Student: The target is a probable 2-phosphosulfolactate phosphatase from Deinococcus: MKLRVDLLPHGNYSDTVLVIDVLRATTTAVTYLERGAESLLLTSSPDVALSLKWQPGVHDDAGEAVRNEQYLLGGERGGLAIPGFDFGNSPQEASQQNFTGKTIIMNTTNGTAAAHIAAQSGSRVLLASLTNAHAAARRAKALAVEEIAIVCAGTDGRVGLEDVYAAGVIAEYLLALGELSVDDGARIALTLRRSAGNPLEALSSSQHGQTLEKLGLGEDVRYAAQVSESTLVPVMSEVQDIEGALRFVAAT

The starting binder is a nanobody: QVQLVESGGGSVQAGGSLRLSCAASGVTSSITGMGWFRQAPGKQREFVAAIRVLDGETYYADSVKGRFTITRDNAKNTMYLQMDSLKPEDTAVYYCNAQTKLPNGWLEHYWGQGTQVTVSS

Modelled complex:
Amino acid sequence: MKLRVDLLPHGNYSDTVLVIDVLRATTTAVTYLERGAESLLLTSSPDVALSLKWQPGVHDDAGEAVRNEQYLLGGERGGLAIPGFDFGNSPQEASQQNFTGKTIIMNTTNGTAAAHIAAQSGSRVLLASLTNAHAAARRAKALAVEEIAIVCAGTDGRVGLEDVYAAGVIAEYLLALGELSVDDGARIALTLRRSAGNPLEALSSSQHGQTLEKLGLGEDVRYAAQVSESTLVPVMSEVQDIEGALRFVAAT
Amino acid sequence: QVQLVESGGGSVQAGGSLRLSCAASGVTSSITGMGWFRQAPGKQREFVAAIRVLDGETYYADSVKGRFTITRDNAKNTMYLQMDSLKPEDTAVYYCNAQTKLPNGWLEHYWGQGTQVTVSS
């Protein structure tokens, strides 16, 4: 069994993939499902996301446009909510809500794009963060045949320290579960994890963590630094019925 | 609690310019962001541009980058969209959007009625 860590998303994954965008998209995705969301739709663009909510072809008996009350739009550009969306991308704020009966349509700057890259060659895609790190590792080990790939989303095409740190934590769990040969990306992630013992310090010192602090979103950095408090793993569903979207459901 | 009124729509020849305005009234101190969407006949509504109140940061759809400029006058609670180098493909109804953030993190949306922009070749 091979363990591969890609510090940025590259397209060629044929087995099992763990996608990481720890600040904030994959942390938020775990939180939505923990708070009762039935599924997530990770969309390729804000336009795809908006078309599910405001399409003018759905009308009631009086001729009024009907909003799909089961869909909620969540996402961000530049760290803050997209105009027209129902919710931003804060996992701390999501952790205080009840999403029972809802499907969360997500679009984010980096994380949703990384998930689409991971899925394009027929791999099984899981979403991972620090908050589900142990459960994500166990699920990936159970599903993989020959290779587990950890795919870091990065930030605007650049390596993110926070994602690589989270990849190192997950790689440690995977190595504890059984024998794996590691690539250089995995060795880099493990080295970073071993040199940085405190998750909050690693996330807070990252460029993206500092950007979130400046935006007044520092509670999300603290929330995302919680390790293995969730047993919930978002798994790409076998049912994919919307073009431009990937459906994820909870597995425990 | 927030009302939005668009103005500045109209007809123009390709290569021309228009400036849209969106005036917000009511409980405007809670607005966290404003933006423009558009919808052409037979097409889905699409994002055009947005501006954040907190830091003034702007965001544009790829199809309008370099041609459209969003600005906001904080004192008047008015947002503007300067549309230059207009193309027939920009023909649409343009909608103003404003959002407020509730204490629980939810965003409450306000929409204008829309203003028609028509670009002839």
């Amino acid at each position: 069994m091979k363990l591969r860590v890609d510090l940025l998303p590259h397209g060629n994954y044929s087995d099992t993939v763990l996608v990481i965008d720890v600040l904030r998209a994959t942390t938020t995705a775990v939180t939505y499902l923990e708070r009762g969301a039935e599924s997530l739709l990770l969309t390729s663009s804000p336009d795809v996301a908006l078309s599910l909510k405001w399409q003018p072809g759905v009308h009631d008996d009086a001729g009024e446009a009907v909003r799909n009350e089961q869909y909620l739009l969540g996402g961000e550009r530049g760290g803050l909510a997209i105009p027209g969306f129902d919710f931003g991308n804060s996992p701390q704020e999501a952790s205080q809500q009840n999403f029972t009966g809802k499907t969360i349509i997500m679009n984010t700057t980096n994380g949703t794009a990384a998930a689409h890259i991971a899925a394009q060659s027929g791999s099984r895609v899981l979403l991972a963060s620090l908050t589900n790190a142990h459960a994500a590792a166990r699920r990936a080990k159970a599903l993989a045949v020959e290779e587990i790939a950890i795919v870091c989303a990065g930030t605007d095409g650049r390596v993110g320290l926070e994602d690589v740190y989270a990849a190192g934590v997950i790689a440690e769990y995977l190595l504890a579960l059984g024998e794996l040969s590691v690539d250089d990306g995995a060795r880099i992630a493990l080295t970073l994890r071993r040199s940085a013992g405190n998750p909050l310090e690693a996330l807070s010192s990252s460029q993206h963590g500092q950007t979130l602090e400046k935006l007044g979103l520092g509670e999300d950095v603290r929330y995302a630094a919680q390790v293995s408090e969730s047993t919930l793993v978002p798994v790409m569903s076998e049912v994919q019925d919307i073009e431009g979207a990937l459906r994820f459901v909870a597995a425990t | 609690q927030v009302q939005l009124v668009e103005s500045g729509g109209g007809s123009v020849q390709a290569g021309g310019s228009l400036r849209l305005s969106c005036a917000a009234s009511g409980v405007t101190s809670s607005i966290t962001g404003m933006g423009w969407f558009r919808q052409a006949p037979g097409k889905q509504r699409e994002f055009v541009a947005a501006i954040r109140v907190l830091d003034g940061e702007t965001y544009y759809a790829d199809s309008v980058k370099g041609r459209f400029t969003i600005t906001r006058d904080n004192a008047k609670n008015t947002m503007y969209l300067q549309m230059d180098s207009l193309k027939p493909e920009d023909t649409a109804v343009y909608y103003c959007n404003a959002q407020t953030k509730l204490p629980n993190g939810w965003l409450e949306h306000y929409w204008g009625q829309g203003t028609q922009v028509t670009v002839s070749s």

How does it sit?

Tutor: Every structure and binding outcome here is computed, not measured. Numbering runs sequentially along each chain. In CDR3, Trp106, Leu107 and His109 lie along the target's Gly84 to Phe87 loop. CDR2 meets the target's Arg77, Gly78 and Leu80, while the framework touches its Leu50 and Trp54.

Student: Binder Arg52 hydrogen-bonds to the target's Gly78 backbone and touches its Leu80; binder Asp55 and Gly105 make little contact. Does Arg52His/Asp55Arg/Gly105Ser strengthen, weaken or preserve binding?

Tutor: Weakens, by this estimate. No reliable pose emerges, so contacts cannot explain why. The starting design stays.

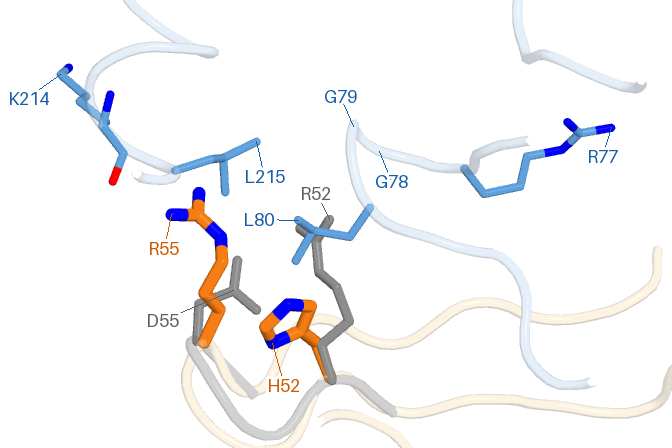
Arg52His/Asp55Arg on the earlier pose near target Gly78, Leu80 and Leu215, with old side chains gray, new ones orange and target residues blue. Here and below, any dashes link polar atoms that lie close in one sampled model; some don't hold up in repeat predictions, and the text doesn't count them.

Student: Binder Leu54 rests against target Leu215. Would a Leu54Ala variant beat the running best?

Tutor: Most likely, yes, and it is carried forward. Ala54 only grazes target Leu80, while framework Glu46 and Phe47 gain contacts with target Trp54. The smaller side chain may let the binder settle differently.

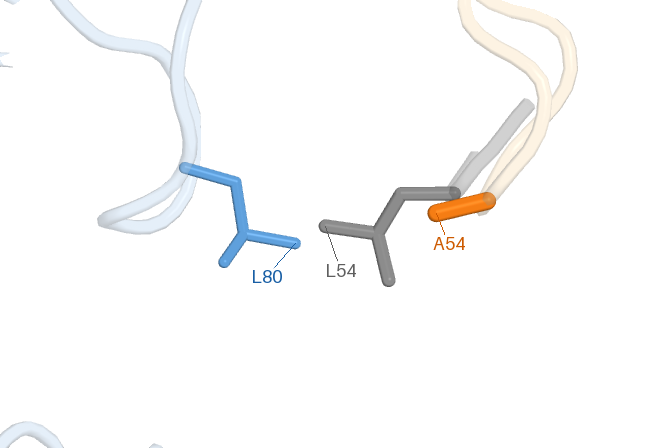
Leu54Ala near target Leu80, with the old binder laid onto the new pose.

Student: In CDR1, Thr32 has no steady contact. In CDR3, Gln99 meets target Pro83 and Gly84, and Leu107 lies along target Phe85 to Phe87. After Thr32Val/Gln99Met/Leu107Phe, how well does it bind?

Tutor: Better than before, as modelled, and all three are kept. Met99 covers target Pro83 and Gly84; Phe107 reaches target Ala81 and retains the backbone bond to Asp86. Nonpolar packing on this loop may help, though no mutation is isolated.

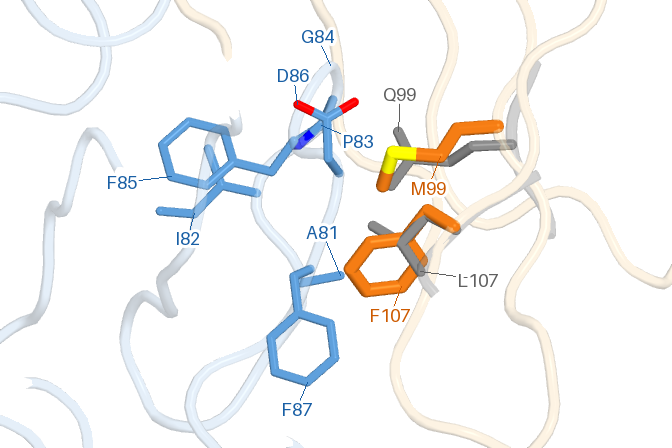
Leu107Phe/Gln99Met along target Ala81 to Phe87.

Student: Binder Gly33 and Ile51 skim target Pro83, which binder Met99 covers. Will the target be bound less tightly after Gly33Ser/Ile51Leu/Met99Phe?

Tutor: Yes, far less tightly in the prediction, with no dependable pose. Crowding around target Pro83 is one possibility.

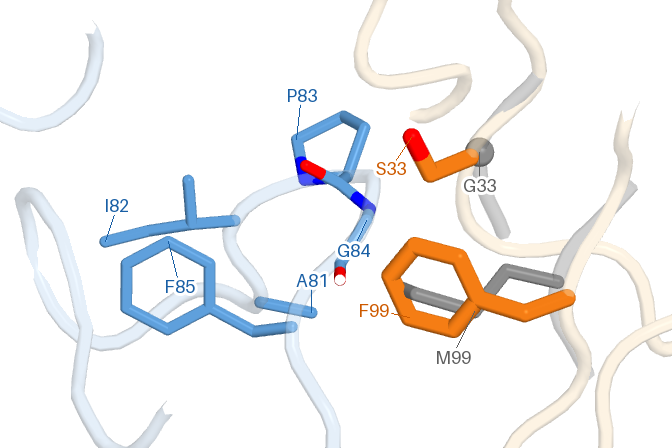
Met99Phe/Gly33Ser on the earlier pose, near target Pro83 and Gly84.

Student: Binder Arg52 now hydrogen-bonds to the target's Arg77 and Ala81 backbones, Ala54 grazes its Leu80, and Met99 covers its Pro83. Does Arg52Gln/Ala54Ile/Met99Gln give the target a stronger partner?

Tutor: No, a much weaker one is predicted. Gln52 lacks those bonds, Ile54 finds no steady contact, and Gln99 only brushes the loop. Renewed bulk at 54 may hurt, but the effects are entangled.

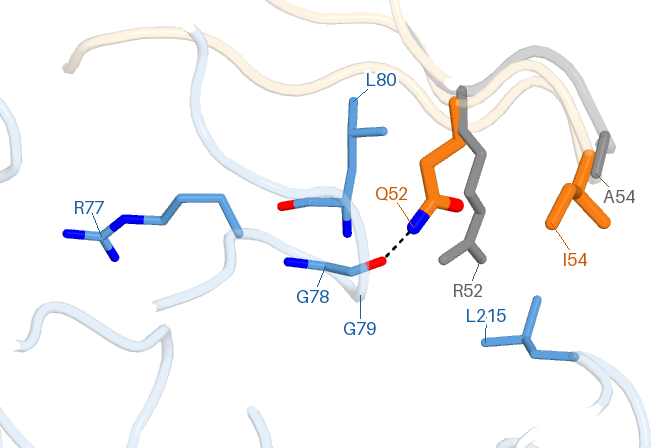
Arg52Gln/Ala54Ile near target Arg77 and Leu80, with the old binder laid onto the new pose.

Student: Binder Arg52 still has those bonds, and Asn104 in CDR3 lightly touches target Phe87, Glu93 and Gln97. What is your estimate for Arg52Gln/Asn104Thr?

Tutor: It strengthens binding, by this estimate, and both are kept. Gln52 holds target Leu80, Pro83 and the Ala81 backbone, while Thr104 stays peripheral. Binder Ala54 and Asp55 now lean on target Leu80, so shorter, neutral glutamine may let CDR2 approach closer.

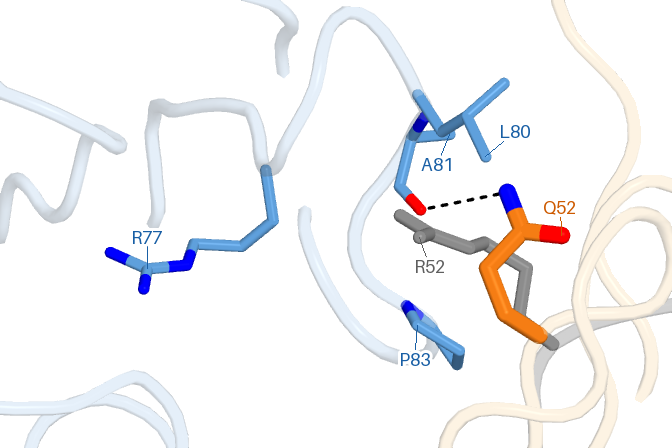
Arg52Gln among target Arg77, Leu80, Ala81 and Pro83.

Student: Lys101 in CDR3 now hardly reaches target Glu93. If built, would Lys101Pro beat the running best?

Tutor: Most likely, yes, so it takes over. Pro101 has no steady target contact, but framework Phe47 gains a backbone bond to target Trp54 as some other contacts go. Proline may stiffen CDR3 in a useful shape.

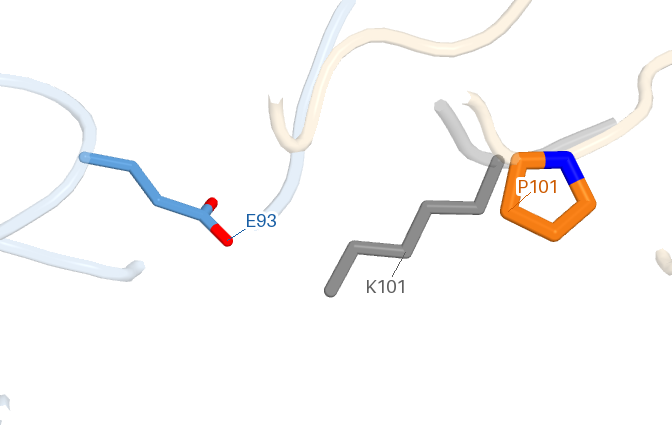
Lys101Pro near target Glu93.

Student: Binder Gly33 skims target Pro83, Thr104 skims target Glu93, and Gly105 brushes target Asp86 to Gly88 and Glu93. How well does Gly33Phe/Thr104Ser/Gly105Leu bind?

Tutor: Far less well, the prediction says, and without a trustworthy pose. Either glycine site may lack room for a large side chain.

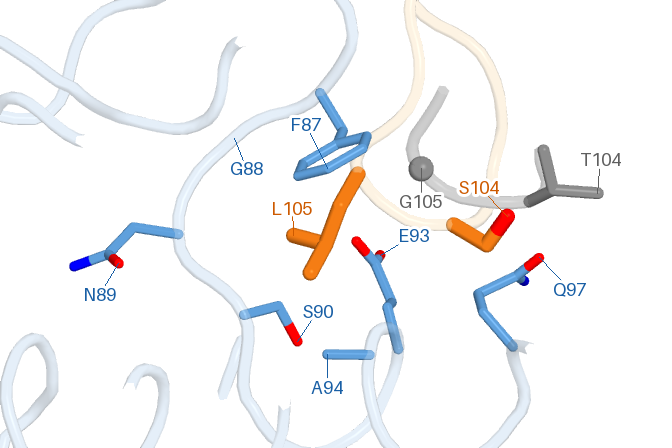
Gly105Leu/Thr104Ser on the earlier pose, near target Phe87 and Glu93.

Student: Binder Gln52 and His109 hydrogen-bond to the target backbone at Ala81 and Phe85, respectively. Will binding be less tight after Gln52Ala/His109Val?

Tutor: Yes, it is expected to be much looser, with no convincing pose. Neither new side chain can hydrogen-bond, which may be why.

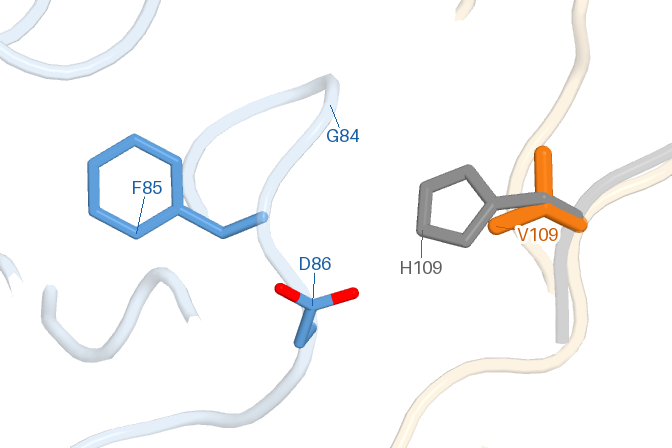
His109Val on the earlier pose, near target Gly84 to Asp86.

Student: Binder His109 also rests on target Gly84. Does His109Leu alone make a stronger partner than the running best?

Tutor: No, a far weaker one, as computed. Leu109 merely grazes target Arg67 and Gly84, and the bond to target Phe85 is gone. This stretch of backbone seems to need a polar partner.

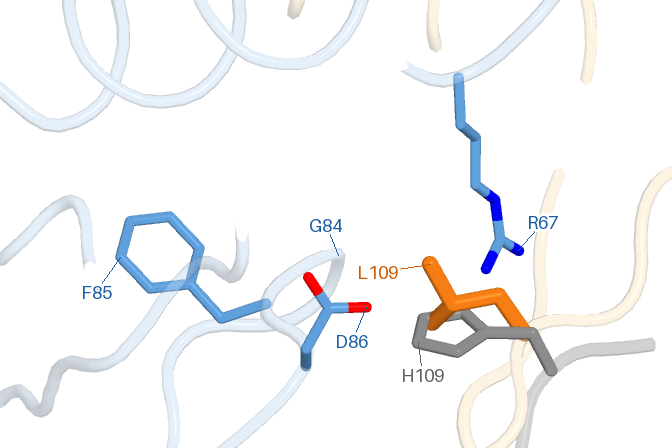
His109Leu near target Arg67, Gly84 and Phe85.

Student: Binder Met99 spans target Ala81 to Gly84, and Gly105 makes only light contact. Binder Trp106 lies against target Leu72, Asp86, Phe87 and Gln97. Does Met99Gln/Gly105Pro/Trp106Arg strengthen, weaken or preserve binding?

Tutor: Weakens it greatly, by this estimate. Gln99 bonds to the target backbone, and Pro105 meets target Glu93 and Gln97. Arg106 keeps target Phe87 and Gln97 but loses Leu72 and Asp86. Losing the broad aromatic ring may contribute.

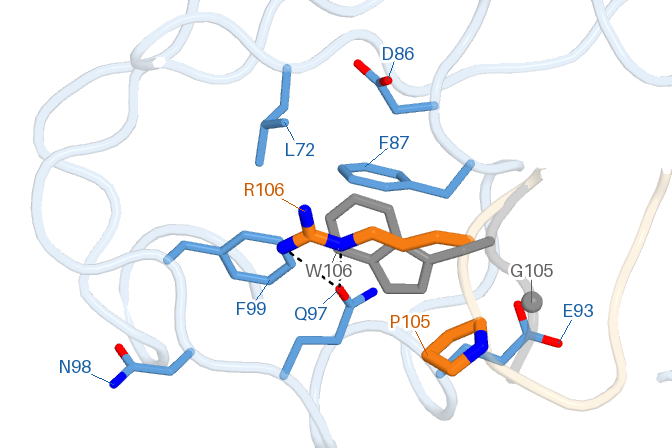
Trp106Arg/Gly105Pro near target Leu72, Phe87, Glu93 and Gln97.

Student: Would Gly105Pro alone, replacing that lightly touching glycine, beat the running best?

Tutor: Probably not; it is predicted to fall far short. Pro105 presses on target Phe87, Glu93 and Gln97, but framework Arg45 and Phe47 lose target Trp54. Proline may distort the CDR3 turn and shift the binder.

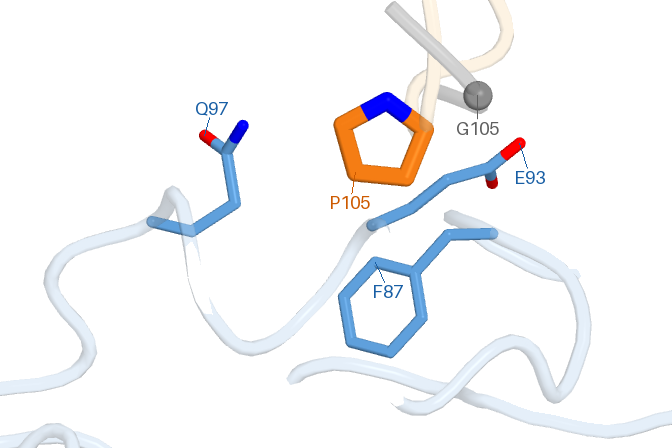
Gly105Pro beside target Phe87, Glu93 and Gln97.

Student: And after Met99Gln alone, replacing the methionine across target Ala81 to Gly84, how well does it bind?

Tutor: About as well as before, as modelled, so Met99 stays. Gln99 touches target Pro83 and hydrogen-bonds to the backbones of Ile82 and Gly84, apparently offsetting the lost packing.

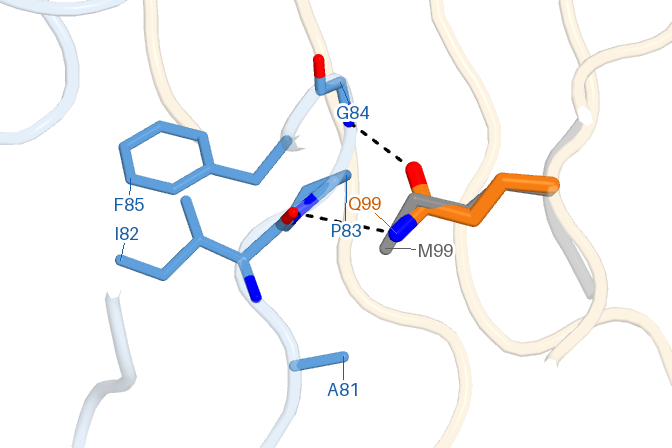
Met99Gln along target Ala81 to Phe85.

Student: Tyr59 in CDR2 sits against target Pro46, Asp47 and Pro83, while binder Gly105 brushes target Gly88 and Glu93. Is the target held less tightly after Tyr59Arg/Gly105Ser?

Tutor: Yes, far less tightly by prediction, although Ser105 hydrogen-bonds to target Gly88 and Glu93. Arg59 retains only the packing on target Pro46 and approaches target Arg77. Charge repulsion, the missing ring or the lost glycine could each matter.

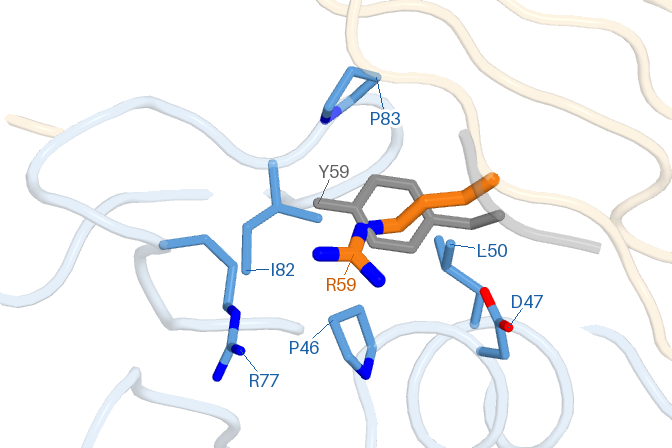
Tyr59Arg near target Pro46, Asp47, Arg77 and Pro83.

Student: Binder Tyr59 has those same contacts, and Phe107 covers target Ala81, Asp86 and Phe87. Does Tyr59Ser/Phe107Arg give a stronger partner?

Tutor: No, a much weaker one is expected, with no reliable pose. Removing both rings plausibly strips away nonpolar packing.

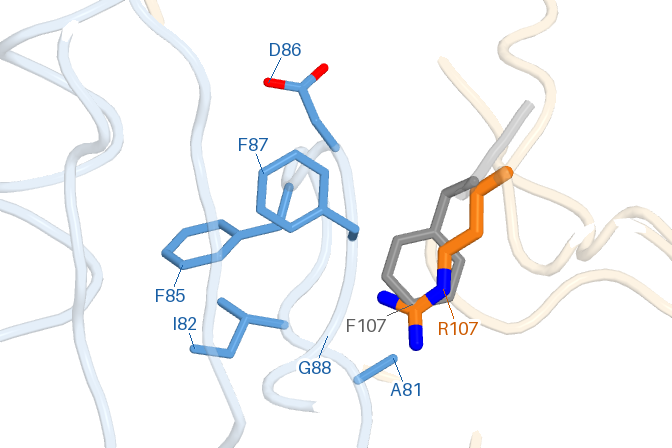
Phe107Arg on the earlier pose, near target Ala81, Asp86 and Phe87.

Student: Binder Asp55 leans on target Leu80, while Gly33 and Gly105 skim target Pro83 and Glu93, respectively. Would Gly33Ile/Asp55Phe/Gly105Ala beat the running best?

Tutor: Probably not; it is computed to fall far short. Without a credible pose, blaming the added bulk is only a guess.

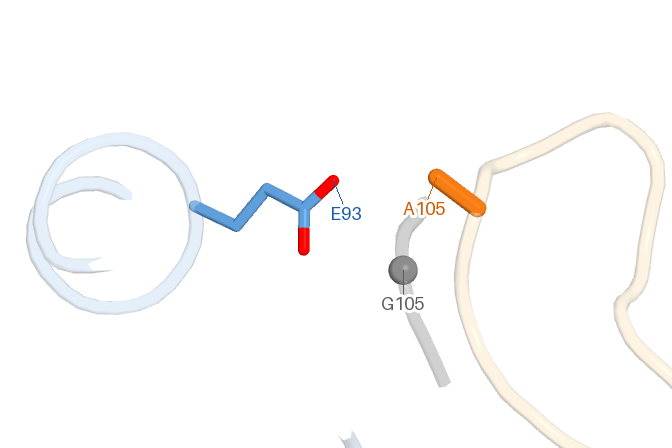
Gly105Ala on the earlier pose, near target Glu93.

Student: Besides its ring contacts, binder Phe107 shares a backbone bond with target Asp86. After Phe107His, how well does it bind?

Tutor: Much less well, as modelled. His107 keeps that bond and adds another, but loses target Ala81. A more polar ring seems a poor match for this patch.

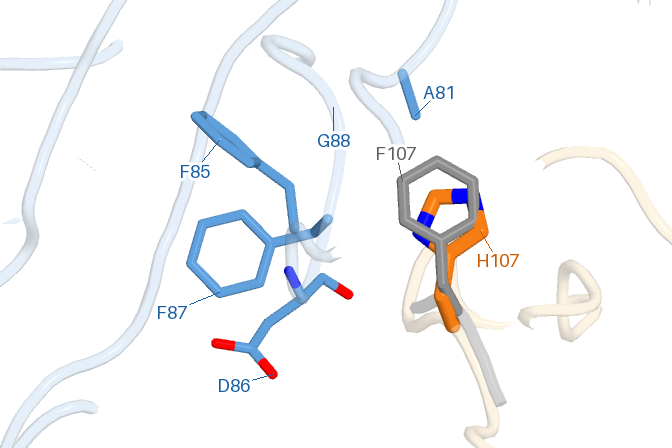
Phe107His near target Ala81, Asp86 and Phe87.

Student: Which design is best overall?

Tutor: Thr32Val/Arg52Gln/Leu54Ala/Gln99Met/Lys101Pro/Asn104Thr/Leu107Phe, with a confidently modelled interface and far better predicted binding than the start: QVQLVESGGGSVQAGGSLRLSCAASGVTSSIVGMGWFRQAPGKQREFVAAIQVADGETYYADSVKGRFTITRDNAKNTMYLQMDSLKPEDTAVYYCNAMTPLPTGWFEHYWGQGTQVTVSS

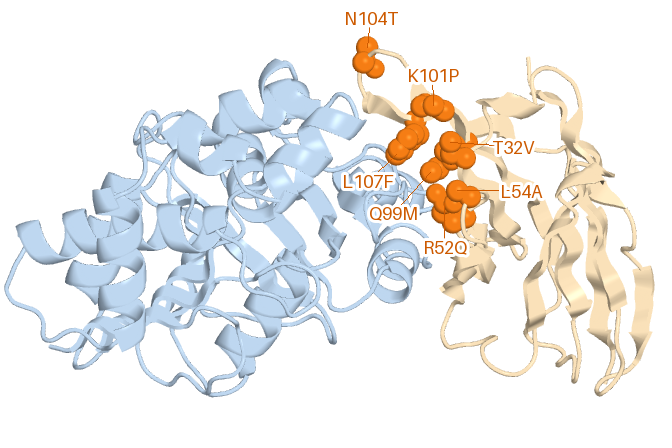
The final complex, with the target pale blue, the binder pale orange and mutated side chains as orange spheres.

Student: What does this target want from a binder?

Tutor: The predictions favor covering its Leu80 to Phe87 loop with nonpolar groups while hydrogen-bonding to its backbone. On the binder, that means phenylalanine at 107, histidine at 109, and methionine or glutamine at 99. Gln52 and the aromatic Tyr59 and Trp106 also carry the interface, though none is changed alone, and the framework gathers around target Trp54.

They also favor a small alanine at binder position 54, proline at 101 and glycine at 105. They disfavor leucine at 109, histidine at 107 and, on the evidence of combined mutations only, bulk at 33 or arginine at 59 or 106. An extra hydrogen bond does not guarantee better predicted binding when packing is lost.